# Tuning a nanobody against an Aha1-like domain

A methionine on one of the target's loops is the landmark of this site, with a tryptophan, a phenylalanine and several acidic residues around it. The target is an Activator of Hsp90 ATPase homologue 1/2-like C-terminal domain-containing protein from Phnomibacter, possibly just one domain of it. The binder is a nanobody of 124 residues.

Target sequence: MFPKALEIVKALSEDFQIHISTHVLADIETVWQCFTQPEHVTQWNQASDDWHTPHAEADLRVGGSFTHRMEAKDGSMGFDFIGTFDVVEPFTRLAYHMEDGRKVNVTFTETDTGTQVHEAFDPEYENSFELQYAGWGAILESFRQYTEGQHE

Starting nanobody: QVQLQQSGGGLVQAGGSLRLSCAASGRTFSDLNTGWFRQAPGKEREFVGGIIRFPNPTTYADSVRGRFTISRDDAKATVYLQMNSLKPEDTAVYYCATTDPFRALGRDDKYDIWGQGTQVTVSS

All structures and binding effects here, however plausible, are computed and not measured. Numbering runs sequentially along each chain and follows no antibody scheme. Each round mutates the template, the best nanobody so far, and is judged against it.

## Round 1: T59->N + F102->A

T59 in CDR2 rests on target M77 and hydrogen-bonds to the backbone of S76. F102 in CDR3 lies against target A47, L131, A134 and G135, while its backbone bonds to S48 and W51. What follows from replacing both?

Result: Predicted affinity is far lower, and the template stays. No reliable pose emerges. Alanine probably leaves the ring's hydrophobic seat empty, though N59 may share the blame.

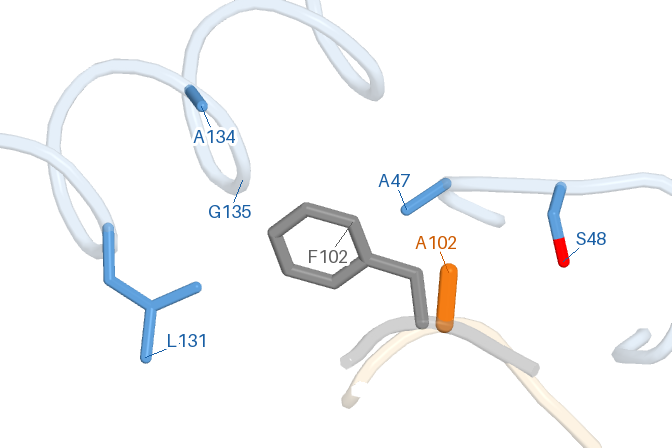
F102->A near target A47, L131, A134 and G135, with the old side chain gray, the new one orange and target residues blue. Here and below, any dashes link polar atoms that lie close in one sampled model; some don't hold up in repeat predictions, and the text doesn't count them.

## Round 2: P55->Q + K110->R

P55 in CDR2 sits against target F79, and K110 in CDR3 forms a salt bridge with target D50. How do glutamine and arginine compare?

Result: Predicted affinity is about the same, so neither is kept. R110 preserves the charge and the bridge, while Q55 only grazes target F79 and N127. Binder I52 and F54 gain contacts as R53 and F102 lose hydrogen bonds, changes that may cancel.

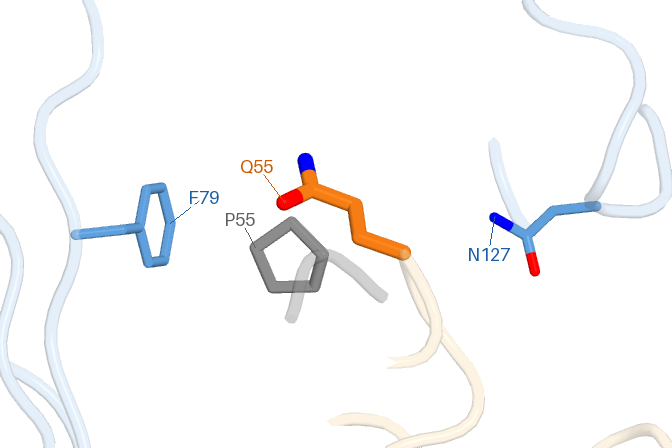
P55->Q beside target F79 and N127.

## Round 3: I52->L + R103->G

I52 in CDR2 leans on target M77, and R103 in CDR3 pairs with target D50. What do leucine and glycine do here?

Result: The pair lowers predicted affinity and is dropped. The model cannot place the variant confidently. Glycine may loosen CDR3, or leucine may fit M77 less well; the effects cannot be separated.

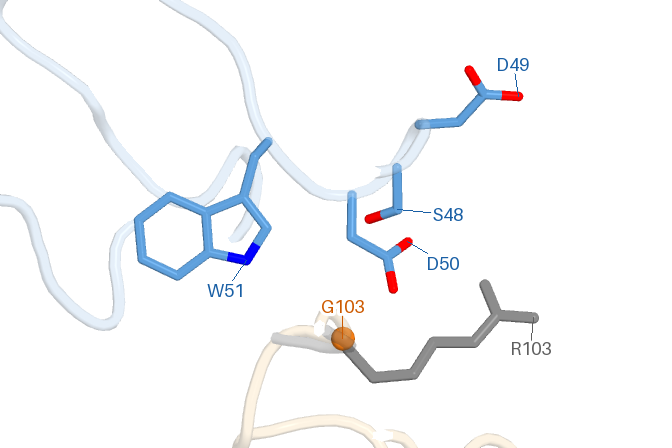
R103->G with target S48, D49, D50 and W51.

## Round 4: P55->L + K110->A

P55 touches target F79, and K110 bridges to target D50. What if both become simple aliphatic residues?

Result: Predicted affinity is lower, and the template is unchanged. There is no dependable pose to inspect. Losing the charge opposite D50 is a plausible cause, but L55 is not tested alone.

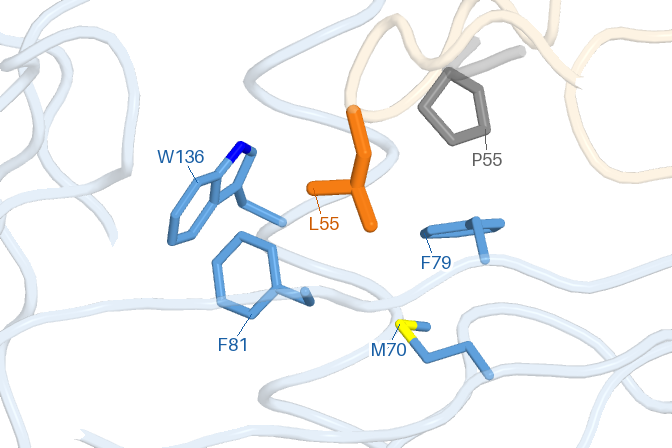
P55->L among target M70, F79, F81 and W136.

## Round 5: F54->Q + R107->L

F54 in CDR2 just brushes target E124 and N127, while R107 in CDR3 lies against target D74. How does this exchange of polarities fare?

Result: A large fall in predicted affinity rules it out, and the pose is uncertain. Leucine is a poor chemical partner for aspartate, and the F54 ring may matter more than its light contacts suggest.

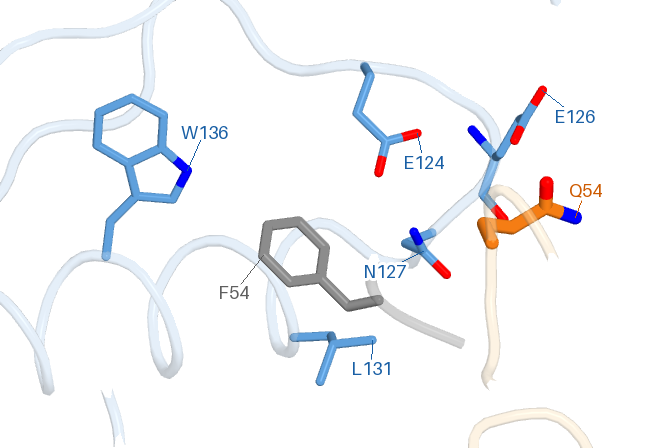
F54->Q laid onto the template's pose, near target E124, N127, L131 and W136.

## Round 6: R103->K + A104->P

R103 forms a salt bridge with target D50. Its CDR3 neighbour A104 also touches D50 and hydrogen-bonds to it through the backbone. What do lysine and proline bring?

Result: Predicted affinity comes out lower, so both are discarded. No convincing pose is found. Lysine keeps the charge, making proline the likelier cause: it has no backbone NH to donate.

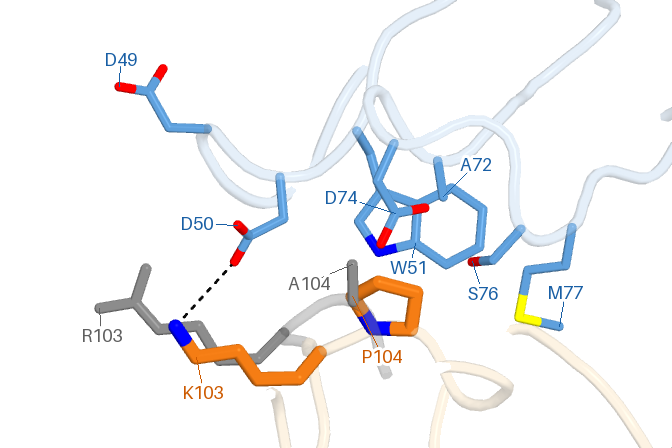
R103->K + A104->P near target D49, D50, W51 and D74.

## Round 7: T34->V

T34 in CDR1 has no consistent contact with the target. Does trading its hydroxyl for a methyl matter?

Result: Predicted affinity is essentially unchanged, and T34 stays. V34 makes no lasting contact either, which probably explains the indifference, although binder I52 now meets target W51.

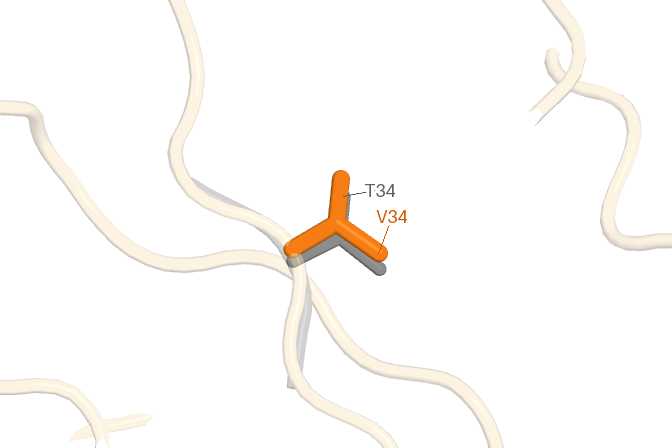
T34->V, with no target residue close enough to draw.

## Round 8: G106->R

G106 in CDR3 hydrogen-bonds through its backbone to target D74. What happens with a positive side chain beside that acid?

Result: Predicted affinity is lower, and glycine remains. The complex cannot be modelled with confidence. Despite the complementary charge, the loop may need glycine's small size or unusual backbone angles.

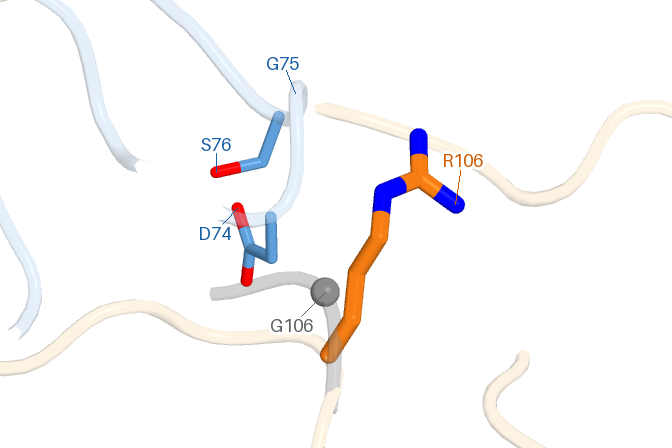
G106->R beside target D74, G75 and S76.

## Round 9: G106->Q + K110->E

G106 bonds to target D74, and K110 pairs with target D50. How do a neutral amide and an acid perform in their places?

Result: The variant is rejected, with lower predicted affinity and no trustworthy pose. E110 would be expected to repel D50, and Q106 again removes the glycine. Either could suffice.

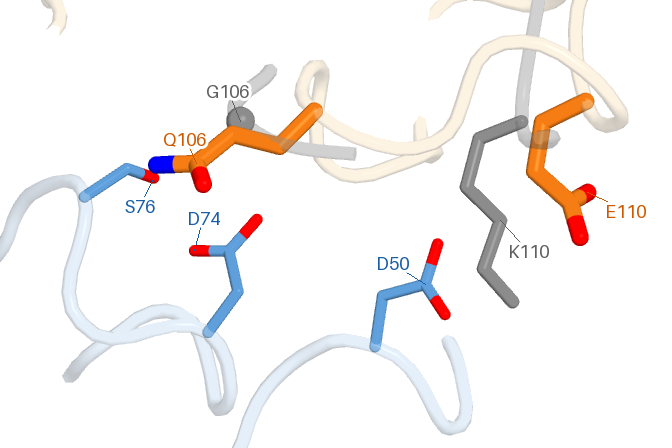
G106->Q + K110->E with target D50, D74 and S76.

## Round 10: L105->I

L105 in CDR3 only skims target D74, S76 and M77. What does moving its branch point do?

Result: Predicted affinity is far higher, and this becomes the template. I105 settles against target M77 and binder T59 gains contact with target S76, though the F102 backbone loses its bond to target W51. Branching nearer the backbone probably fits the methionine better and may steady the loop.

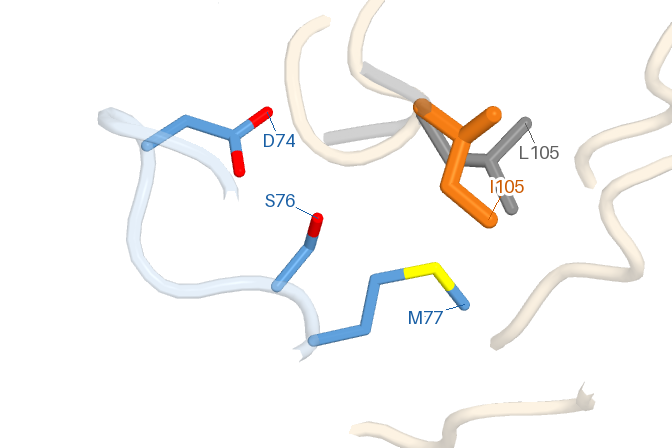
L105->I next to target D74, S76 and M77.

## Round 11: D31->S

D31 in CDR1 hydrogen-bonds to target S128. How does a smaller, neutral residue compare?

Result: Predicted affinity holds level, and the mutation is not adopted. S31 gives up the bond and just grazes target L131. Binder R103 still touches target D50 but loses its salt bridge. Neither lost interaction appears essential.

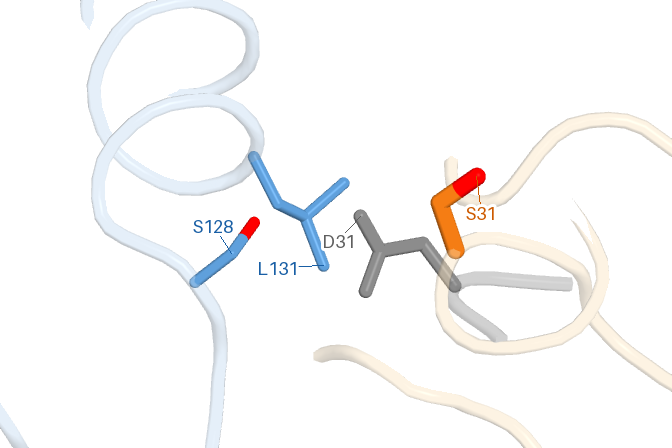
D31->S near target S128 and L131.

## Round 12: F54->Y + G106->D

F54 lightly touches target E124, N127 and W136, and G106 bonds to target D74. What comes of adding a hydroxyl and a carboxylate?

Result: Predicted affinity is much lower, so the template stands. The binding mode is unresolved. D106 both replaces glycine and puts like charges together, while the tyrosine's share is unknown.

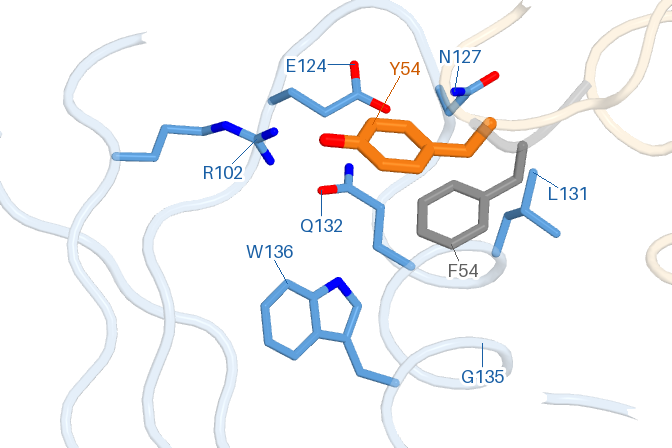
F54->Y laid onto the template's pose, near target E124, N127, G135 and W136.

## Round 13: I105->Y

I105 nestles against target M77. How does an aromatic ring serve there?

Result: Isoleucine stays, since tyrosine gives far lower predicted affinity and no secure pose. Together with the leucine comparison, this suggests a tight space where shape matters and a ring is too bulky.

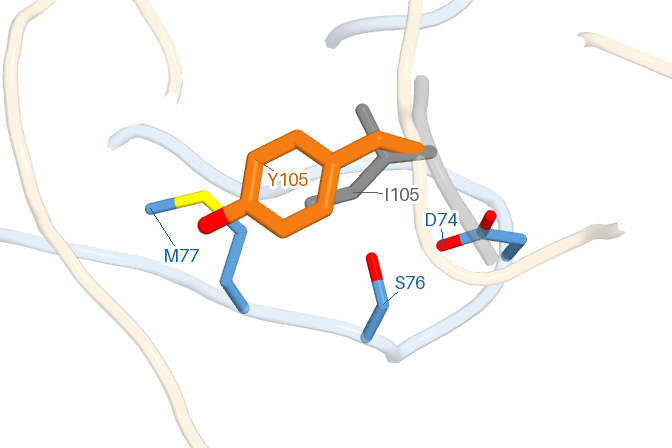
I105->Y beside target D74, S76 and M77.

## Round 14: R53->A + T58->R

R53 in CDR2 hydrogen-bonds to target N127 and the E126 backbone, and lies along L131. T58 scarcely reaches target M77. What if the loop's arginine is relocated?

Result: Predicted affinity is lower, and neither mutation survives. A53 retains only its backbone bond to N127, and R58 merely brushes M77 and E126. Binder F54 and R72 gain contacts, while T59 loses packing with target S76 and R103 its salt bridge. The missing R53 side chain is a likely cause, though not isolated.

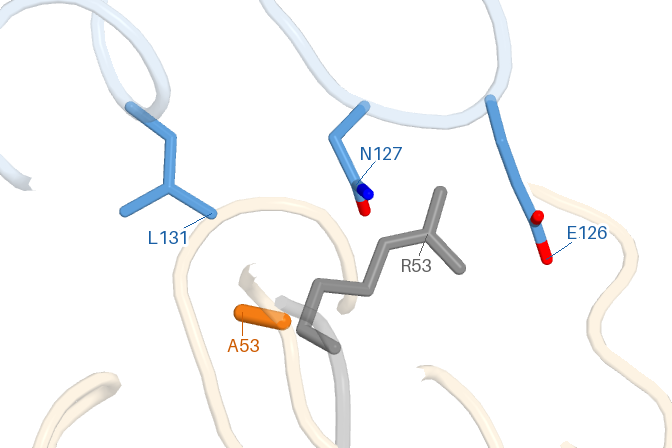
R53->A with target E126, N127 and L131.

## Round 15: D31->S + P57->L

D31 bonds to target S128, and P57 in CDR2 rests on target M77. How do serine and leucine do together?

Result: Higher predicted affinity makes this the new template, with both mutations kept. L57 spans target M77 and F79, and binder F54 gains target G135 and W136. S31 only skims target L131; T59 loses packing with target S76, and R103 its salt bridge. Since D31->S alone was neutral, leucine's longer hydrophobic reach probably supplies the gain.

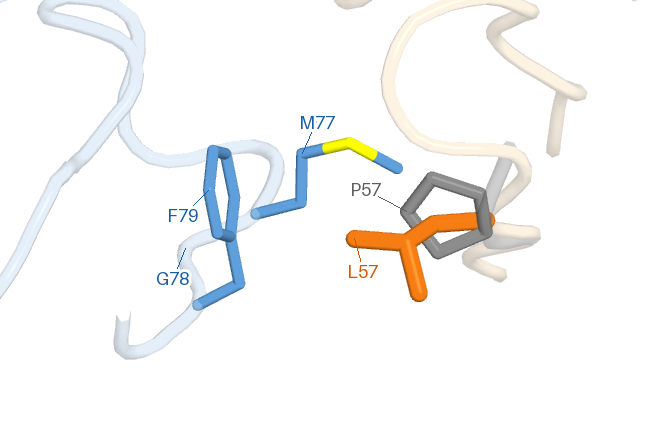
P57->L beside target M77, G78 and F79.

## Round 16: R103->S

In this template, R103 makes only glancing contact with target S48, D50 and W51. What does shortening it do?

Result: Predicted affinity shows no real change, and arginine is retained. S103 touches D50 and W51 just as lightly. With its salt bridge already gone, the long side chain apparently contributes little.

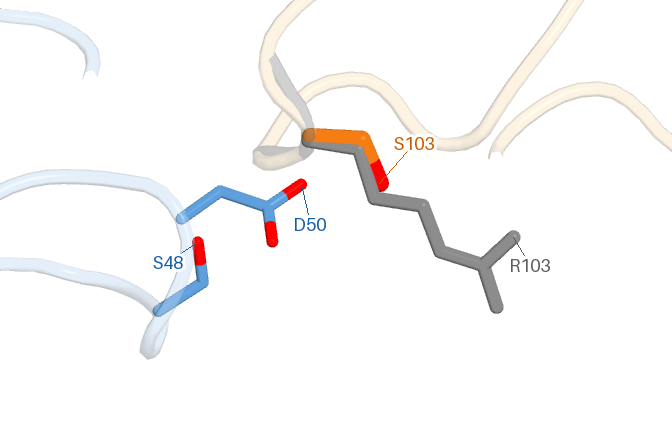
R103->S near target S48 and D50.

## Round 17: I52->V + P55->F

I52 now lies against target W51 and M77, and P55 against target F79. What follows from shrinking one and enlarging the other?

Result: Predicted affinity is higher, and both mutations are carried forward. V52 keeps the same partners, while F55 reaches target W51, M70 and F79. Binder N56 trades a hydrogen bond to target E126 for one to N127 and packs against E126; F54 loses target Q132. The ring plausibly fills a hydrophobic hollow, perhaps with valine making room, but neither is tested alone.

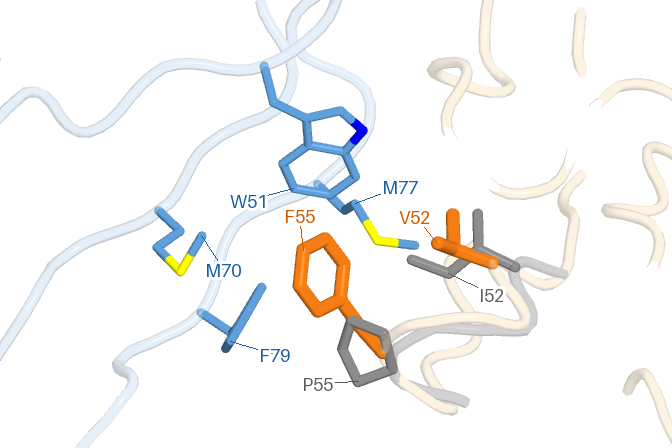
I52->V + P55->F among target W51, M70, M77 and F79.

## The resulting nanobody

The best design carries D31->S + I52->V + P55->F + P57->L + L105->I. Its predicted affinity is far higher than the starting nanobody's, and its interface is modelled with confidence.

Final sequence: QVQLQQSGGGLVQAGGSLRLSCAASGRTFSSLNTGWFRQAPGKEREFVGGIVRFFNLTTYADSVRGRFTISRDDAKATVYLQMNSLKPEDTAVYYCATTDPFRAIGRDDKYDIWGQGTQVTVSS

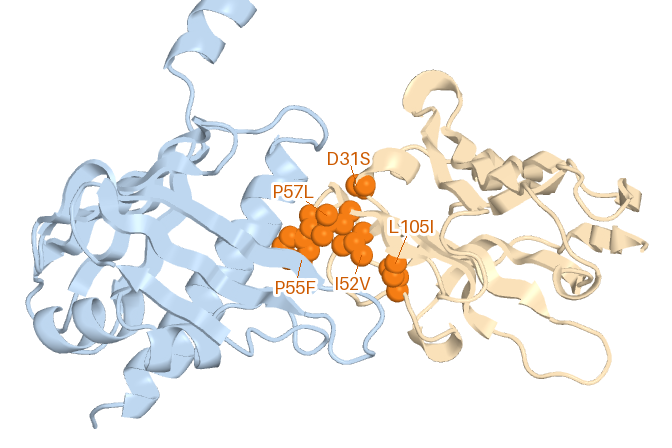
The final complex, with the target pale blue, the binder pale orange and side chains that differ from the start as orange spheres.

## What this target wants

The predictions favor closely fitted hydrophobic side chains over target W51, M70, M77 and F79. On the binder, that means isoleucine at 105, leucine at 57, and valine at 52 together with phenylalanine at 55. They also favor keeping F102 and F54 against the target's helical surface around L131 to W136, although each is only ever replaced alongside another mutation.

Polar contacts frame this core. The models favor R53 for bonding to target E126 and N127, and lysine or arginine at 110 opposite target D50. The backbones of A104 and G106 should stay free to bond with target D50 and D74. Binder positions 31, 34 and 103 tolerate the single mutations tried.

The predictions argue against a ring at 105 and against replacing glycine at 106. Less certainly, they also disfavor proline at 104, losing the positive charge at 107 or 110, and placing acids opposite the target's aspartates.